Mutating a nanobody against pyridoxine/pyridoxamine 5'-phosphate oxidase

The target was pyridoxine/pyridoxamine 5'-phosphate oxidase from the Terrabacteria group, possibly a single domain of it.

Target sequence: MLHVFYFTTNRSSMRVKQYINNTKACIYFCDKRFFRGVMLKGTMEVLQDNNSKEMIWQEGDTMYYSKGAIDPDYCVLKFTAESGRFYSNFKSEDLDC

Starting nanobody, numbered sequentially along the chain: QVQLQESGGGLVQAGGSLRLSCAASGSDLGISRMGWYRQAPGKQRELLASISNYGTERYADSVKDRFTISRDNAKNTVYLQINSLKPEDTAVYYCNSKGRLSPGGFQVYWGQGTQVTVSS

Predicted complex (target, then binder):
């Protein structure tokens, strides 16, 4: 079962400031064509080390971060899911991660 | 979905060379950056080199003059040539890759590792 997810964002964003102060987070994946979705609750960590930033770096990210993976505004987030809820046709089921 | 298998490790005398291979199976590898790492006992896993699906290479400063990463997309395999080996290079060597998630984000896949032991 997949329970760890990585994202990229700007270090200067309000979102990163909020996660530094409170790691509780949720994310939602949806398929609106079929009225299905999954909400995951968990913790979001801000990763600042170069190893994590290099691991997640994509070649096209240079469009947004001209200094590459060491760009000070390039930021990696690690979400660890702890629980979730599956939604389908207006009904739902709880999930453990 | 993605499985990674490292090979090519072993015992080698100082000054020697090895070519490590990371064979990937699964559907998500064609556009992923893949990387090589190592972990010595009691130490943190460290990044050595990475390569994009377009062949763009990056190296840690500590190894950039001795290690070369390369990629064979037809075989879904990434290689690490490790030359001029020193006892300090003794470690388990790991490869990784990341898979894209719809609608966004990534998962990271790791191999089980291959042991490199350099004798003096």
């Amino acid at each position: 079962m997949l329970h760890v997810f990585y994202f990229t964002t700007n270090r200067s964003s309000m979102r990163v400031k909020q996660y530094i102060n409170n790691t509780k987070a949720c994310i939602y994946f949806c398929d609106k064509r079929f009225f299905r979705g999954v909400m995951l609750k968990g913790t979001m960590e801000v990763l600042q080390d170069n190893n994590s930033k290099e691991m997640i770096w994509q070649e096209g990210d240079t469009m947004y971060y001209s200094k590459g993976a060491i760009d000070p505004d390039y930021c990696v987030l690690k979400f660890t899911a702890e629980s979730g809820r599956f939604y389908s046709n207006f009904k739902s089921e709880d999930l453990d991660c | 979905q993605v499985q990674l298998q490292e090979s090519g490790g072993g015992l080698v005398q100082a000054g020697g060379s090895l070519r490590l291979s990371c064979a990937a199976s699964g559907s998500d590898l064609g556009i992923s950056r893949m990387g090589w790492y190592r972990q010595a006992p009691g130490k943190q896993r460290e990044l050595l080199a990475s390569i994009s699906n377009y062949g763009t290479e990056r190296y840690a400063d500590s190894v950039k003059d001795r290690f070369t990463i390369s990629r064979d997309n037809a075989k879904n395999t990434v290689y690490l040539q490790i030359n001029s080996l020193k006892p300090e290079d003794t470690a388990v060597y790991y490869c990784n890759s990341k898979g894209r998630l719809s609608p966004g984000g990534f998962q990271v896949y790791w191999g089980q590792g291959t042991q490199v032991t350099v004798s003096s």

All structures and effects on binding described here were computed, and none has been tested by experiment.

Round 1. Mutating the nanobody's phenylalanine 106 to leucine, in CDR3, decreased predicted affinity. Neither version could be placed reliably on the target, so there were no contacts to explain the cost of losing the aromatic ring. The starting design remained the current lead.

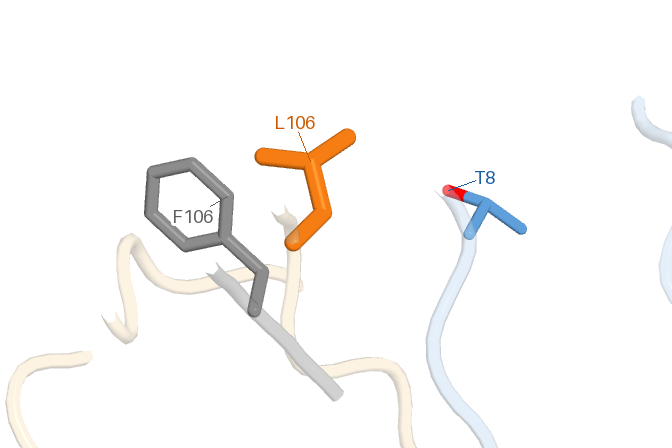
Phenylalanine 106 to leucine near target Thr8, with the old binder overlaid on the new pose, the old side chain gray, the new one orange and the target blue. Only one of the repeated predictions is pictured each time, with dashes for its possible hydrogen bonds; the text goes by what most predictions agree on, which may be fewer bonds.

Round 2. Arginine 33 to lysine in CDR1, combined with serine 102 to aspartate and phenylalanine 106 to glutamate in CDR3, was predicted to impair binding. The pose stayed uncertain, and the loss could not be assigned to any one mutation. None was kept.

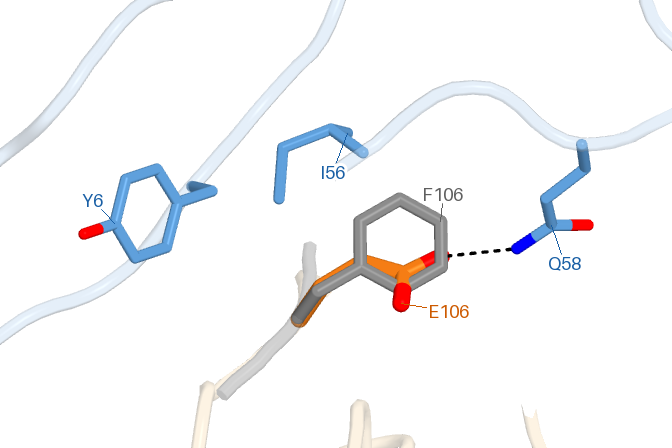
Phenylalanine 106 to glutamate, with target Tyr6, Ile56 and Gln58.

Round 3. Arginine 33 to lysine alone increased predicted affinity and became the current lead. The nanobody now had a well-defined pose, with Lys33 hydrogen bonding to the backbone of target Glu54 and Trp57, where a helix gives way to a loop. Lysine's compact ammonium group probably fitted among the carbonyls there better than arginine's broad guanidinium. By inference, one or both acidic mutations had masked this benefit in round 2.

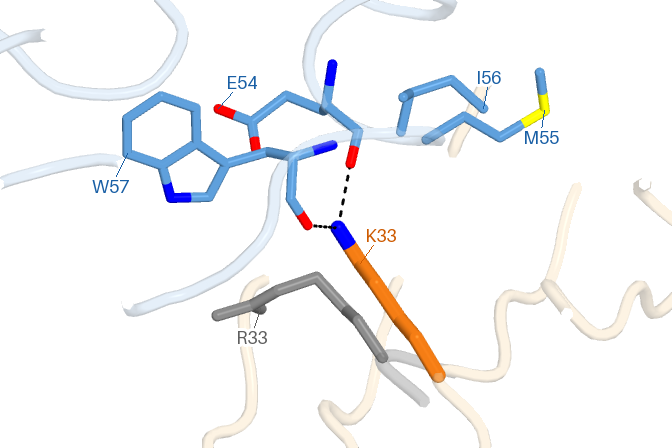
Arginine 33 to lysine, with target Glu54, Met55, Ile56 and Trp57.

Round 4. Threonine 56 to aspartate, in CDR2, left predicted affinity about the same and was not adopted. Threonine had hydrogen bonded to target Glu59, whereas aspartate only rested against it. The nanobody's Ser52 and Tyr54 also lost hold of Glu59, and its Trp110 left target Met55. New interactions may have compensated: Arg58 formed a salt bridge to Glu59, and Lys33 reached the Met55 backbone.

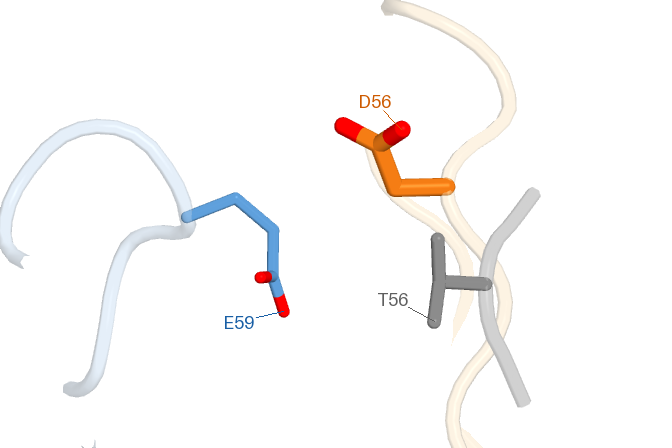
Threonine 56 to aspartate, with target Glu59.

Round 5. Valine 108 to serine, in CDR3, was predicted to impair binding severely and was discarded. Valine had packed against both Tyr6 on a target strand and Met55 on the helix. With serine, the model no longer found a dependable pose, suggesting that a small hydroxyl side chain could not replace this nonpolar bridge.

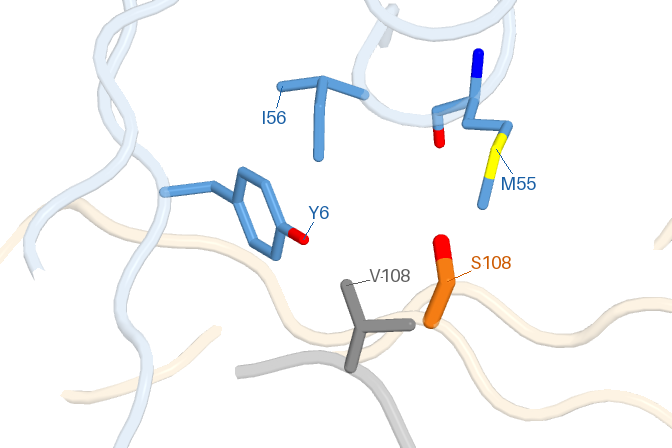
Valine 108 to serine, with target Tyr6, Met55 and Ile56.

Round 6. Changing the nanobody's tyrosine 54 to histidine, in CDR2, made little difference to the score. Either ring lay against target Glu59, which probably explained the tolerance. A hydrogen bond from the nanobody's Lys98 to target Gln58 disappeared at no evident cost. Tyrosine stayed.

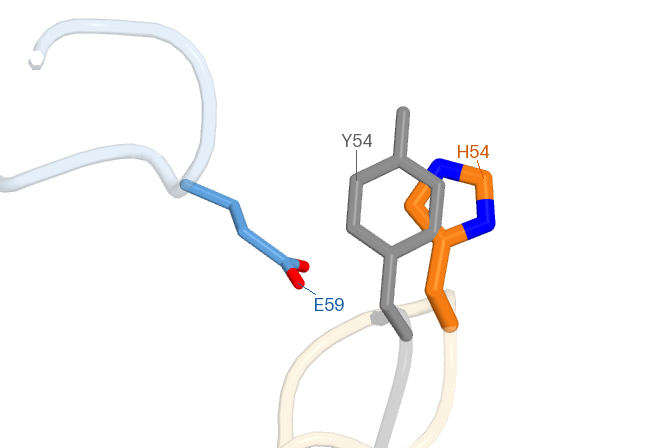
Tyrosine 54 to histidine, with target Glu59.

Round 7. Glycine 104 to histidine, in CDR3, was predicted to improve binding. Glycine had made a backbone-to-backbone hydrogen bond with Thr8 on the target strand. Histidine preserved it and added a second hydrogen bond to the same residue, the likely source of the gain. His104 entered the current lead.

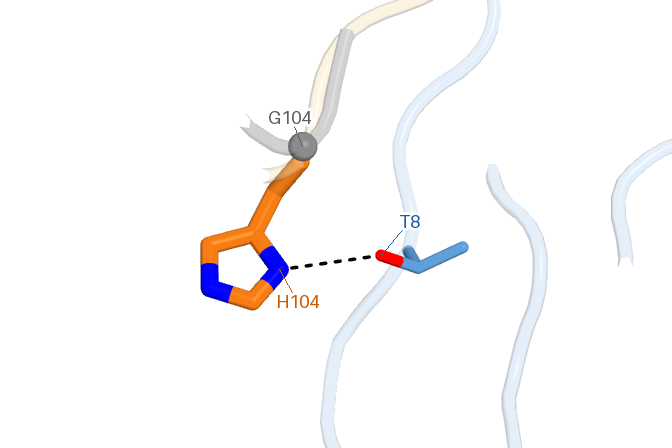
Glycine 104 to histidine, with target Thr8.

Round 8. With histidine 104 to phenylalanine, predicted affinity decreased. The backbone bond to target Thr8 survived, but the additional hydrogen bond went, and new packing of the nanobody's Arg100 against target Gln58 did not make up for it. Since phenylalanine offered a ring without polar atoms, histidine's advantage seemed to lie in hydrogen bonding rather than bulk. Histidine was retained.

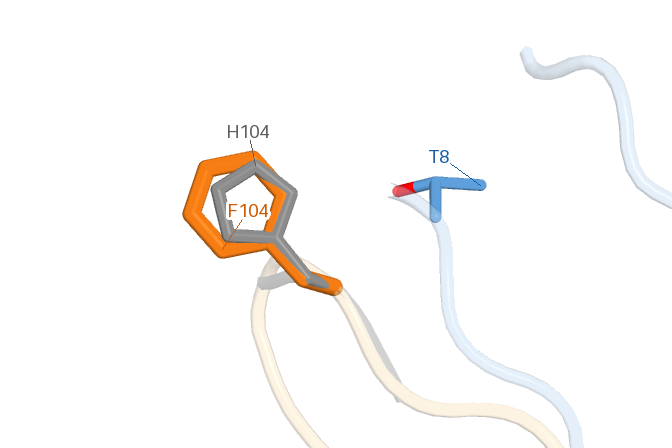
Histidine 104 to phenylalanine, with target Thr8.

Round 9. Asparagine 96 to lysine, at the base of CDR3, was far inferior by the score and was dropped. Asparagine had only grazed target Met55, yet the variant had no trustworthy pose. So slight a contact did not explain the loss, although a long, charged side chain may have crowded the interface or disturbed the base of the loop.

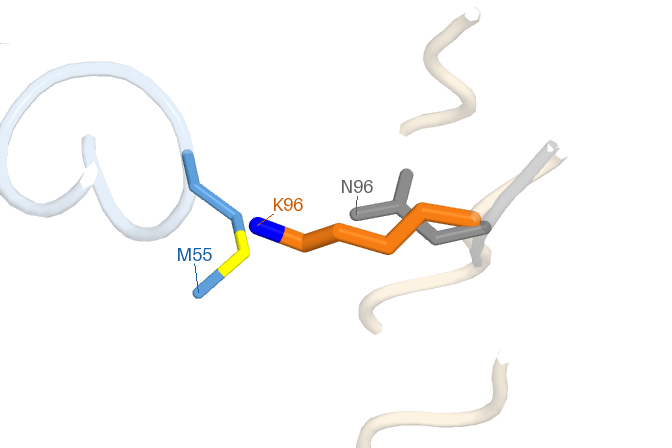
Asparagine 96 to lysine, overlaid on the earlier design's pose, with target Met55.

Round 10. Threonine 56 to histidine had essentially no effect on predicted binding. Like threonine, histidine both hydrogen bonded to target Glu59 and packed against it. Taken with the aspartate result, this suggested a permissive CDR2 position, where even the hydrogen bond was dispensable. The current lead was unchanged.

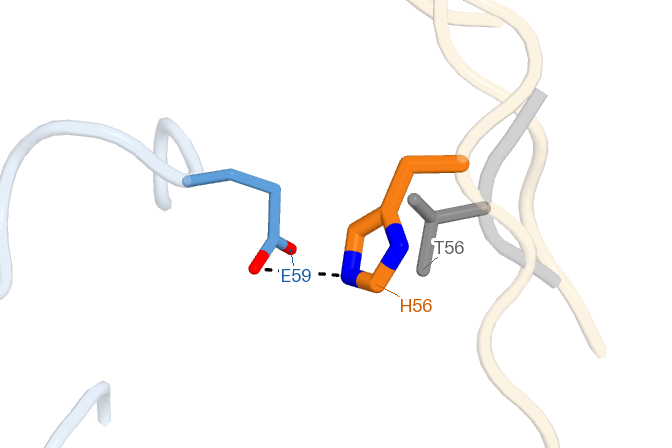
Threonine 56 to histidine, with target Glu59.

Round 11. Together, lysine 33 to tyrosine, threonine 56 to lysine and lysine 98 to glutamate sharply decreased predicted affinity, and all were rejected. Lys33 had bonded to the backbone of target Glu54 and Trp57. Lys98, in CDR3, had bonded to the backbone of target Ile56 and Trp57 and to Gln58, while Thr56 had engaged Glu59. No clear pose remained. Removing both ammonium groups from a cluster of carbonyls, and putting a negative charge there, was a plausible cause, but the three effects could not be separated.

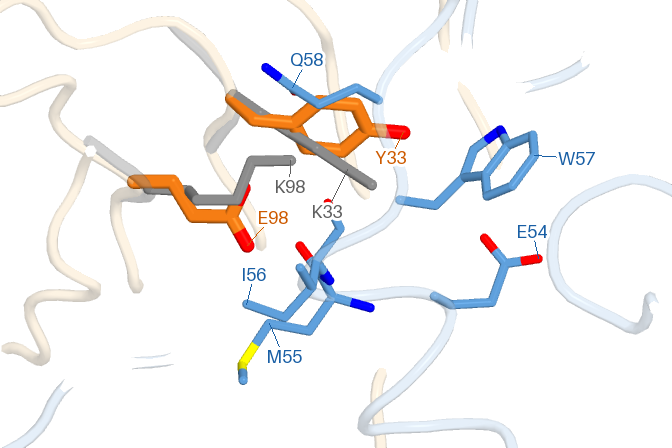
Lysine 98 to glutamate and lysine 33 to tyrosine, overlaid on the earlier design's pose, with target Glu54 through Gln58.

Round 12. Glycine 105 to methionine, in CDR3, was superior by the score and was carried forward. Glycine had merely brushed target Tyr6 and Phe7. Methionine packed against Phe5, Phe7 and Phe29, and its flexible, nonpolar chain probably helped by covering this aromatic patch on the target's strands. The nanobody's Lys33 also gained a hydrogen bond to the backbone of target Met55.

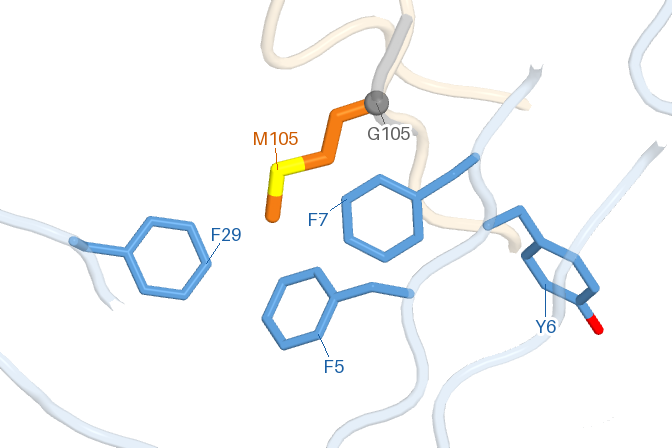
Glycine 105 to methionine, with target Phe5, Tyr6, Phe7 and Phe29.

Round 13. Proline 103 to threonine, in CDR3, left the score roughly level. Both residues made only glancing contact with target Thr8, and the loop apparently did not depend on proline's rigidity. The current lead kept proline.

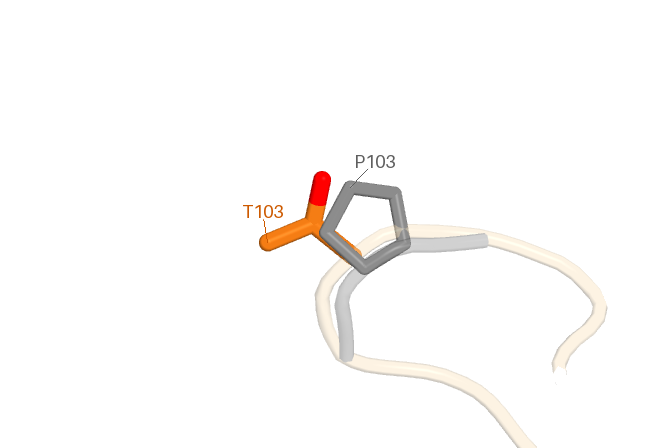
Proline 103 to threonine, with no target residue close enough to be drawn.

Round 14. After serine 32 to arginine, in CDR1, predicted affinity hardly moved. Serine had hydrogen bonded to target Gln58, while arginine found no lasting partner. The nanobody's Lys33 lost its bond to the target's Met55 backbone, and its Ser52 gained packing against target Glu59. Neither lost bond appeared essential, but the mutation brought no advantage and was set aside.

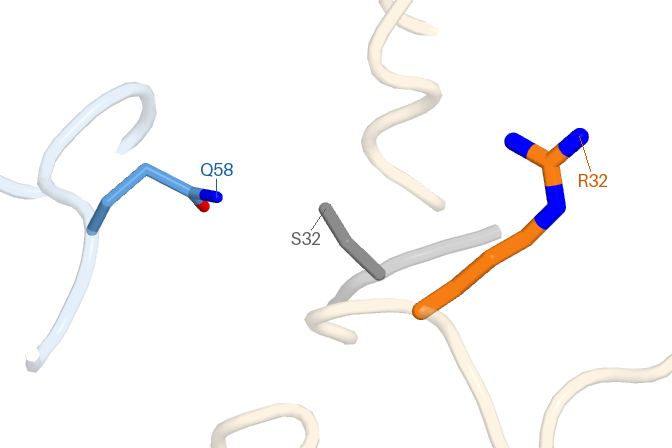
Serine 32 to arginine, with target Gln58.

Round 15. Valine 108 to asparagine caused a large decrease in predicted affinity. As with serine, the packing against target Tyr6 and Met55 gave way to an uncertain pose. Asparagine is closer to valine in size, so the two results pointed to a need for nonpolar character. Valine remained.

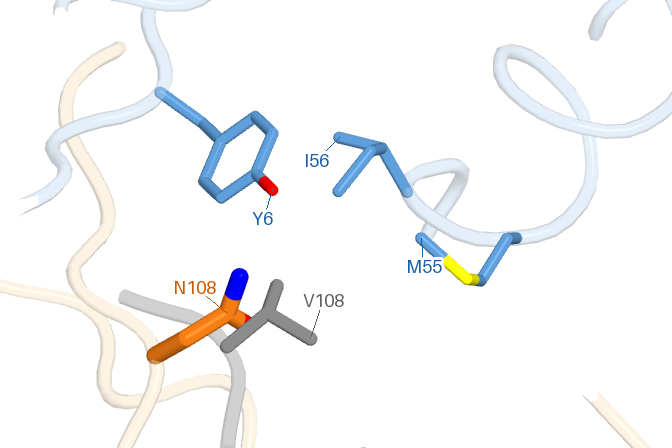
Valine 108 to asparagine, with target Tyr6, Met55 and Ile56.

Round 16. Aspartate 28 to threonine, serine 102 to alanine and phenylalanine 106 to tyrosine were jointly predicted to improve binding, and all joined the current lead. Position 28, in CDR1, and position 102, in CDR3, made no persistent target contact before or after. Tyr106 kept phenylalanine's backbone hydrogen bond with target Tyr6 and its packing on Ile56 and Gln58, but no longer packed on Tyr6. The nanobody's His104 gained packing against target Tyr64. That contact may have helped, but no single mutation could be credited.

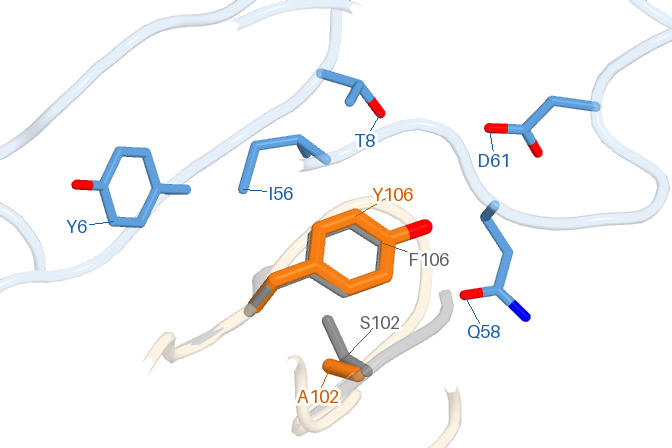
Phenylalanine 106 to tyrosine and serine 102 to alanine, with target Tyr6, Thr8, Ile56, Gln58 and Asp61.

Round 17. Tyrosine 106 to isoleucine proved much inferior by the score and was not kept. Isoleucine retained the same contacts with target Tyr6, Ile56 and Gln58. However, the nanobody's Lys98 shifted its packing from target Ile56 to Met55 and lost its backbone bonds to Ile56 and Trp57. Its Arg100 gained packing on target Gln58 and a salt bridge to Asp61, evidently too little to compensate. The aromatic ring may have held Lys98 in place, which would also fit the earlier leucine result.

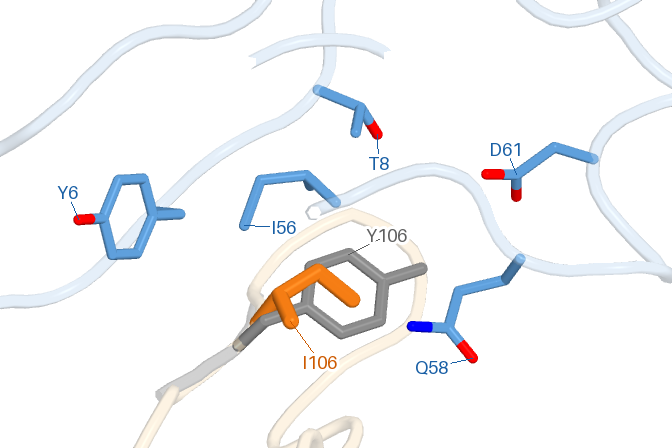
Tyrosine 106 to isoleucine, with target Tyr6, Thr8, Ile56, Gln58 and Asp61.

Round 18. The combination of arginine 58 to lysine, methionine 105 to serine and tyrosine 106 to glutamate was predicted to impair binding greatly and was rejected. Arg58, in CDR2, had formed a salt bridge with target Glu54, Met105 had covered the target's three phenylalanines, and Tyr106 had lain against Ile56 and Gln58. The variant could not be positioned with confidence. Replacing two large packing residues with polar ones seemed more damaging than exchanging basic residues, though this round could not establish that.

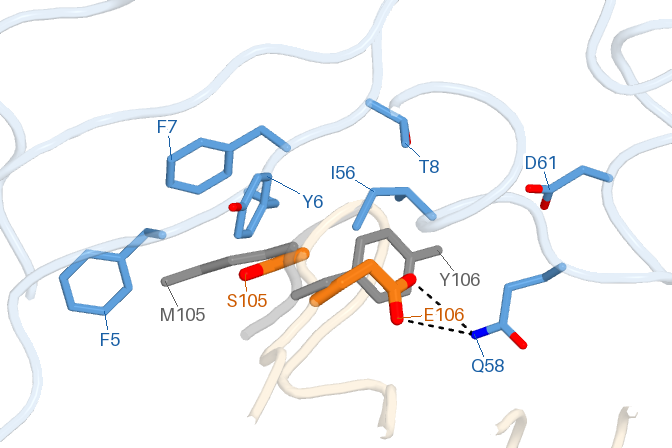
Tyrosine 106 to glutamate and methionine 105 to serine, with target Phe5 through Thr8, Ile56, Gln58 and Asp61.

The best design overall came from round 16, with a confidently modeled interface and far higher predicted affinity than the start. It carried Thr28, Lys33, Ala102, His104, Met105 and Tyr106 in place of the original residues.

Final nanobody: QVQLQESGGGLVQAGGSLRLSCAASGSTLGISKMGWYRQAPGKQRELLASISNYGTERYADSVKDRFTISRDNAKNTVYLQINSLKPEDTAVYYCNSKGRLAPHMYQVYWGQGTQVTVSS

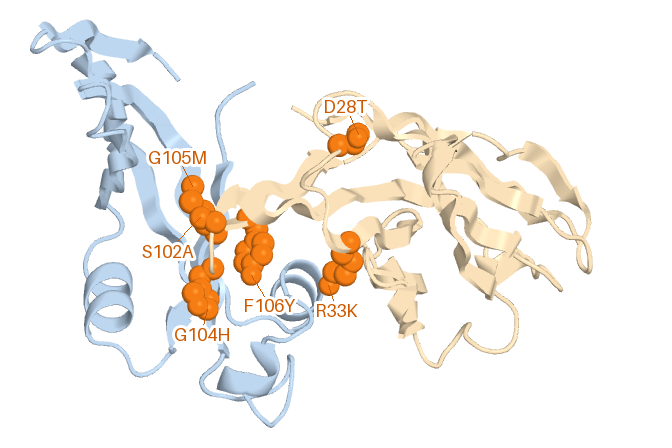
The final complex, with the target pale blue, the nanobody pale orange and the side chains that differ from the start as orange spheres.

The predictions favored a CDR3 that lay along the target's Phe5 to Thr8 strand, with backbone hydrogen bonds from nanobody positions 104 and 106. Position 104 did best with a hydrogen-bonding side chain, histidine, for target Thr8. Position 105 benefited from methionine over target Phe5, Phe7 and Phe29. Position 106 preferred an aromatic ring against target Ile56 and Gln58, and position 108 a nonpolar residue between target Tyr6 and Met55.

At the end of the target's helix, the models favored lysines at nanobody positions 33 and 98, bonding to the backbone from Glu54 to Trp57. Lys33 was supported directly, whereas the case for Lys98 was indirect. Nanobody positions 32, 54, 56 and 103 tolerated the single mutations tried but gained nothing from them.

The predictions argued against polar residues at nanobody position 108, leucine or isoleucine at 106, phenylalanine at 104, lysine at 96 and arginine at 33. Glutamate at 98 or 106 also looked unfavorable, although it was tried only alongside other mutations.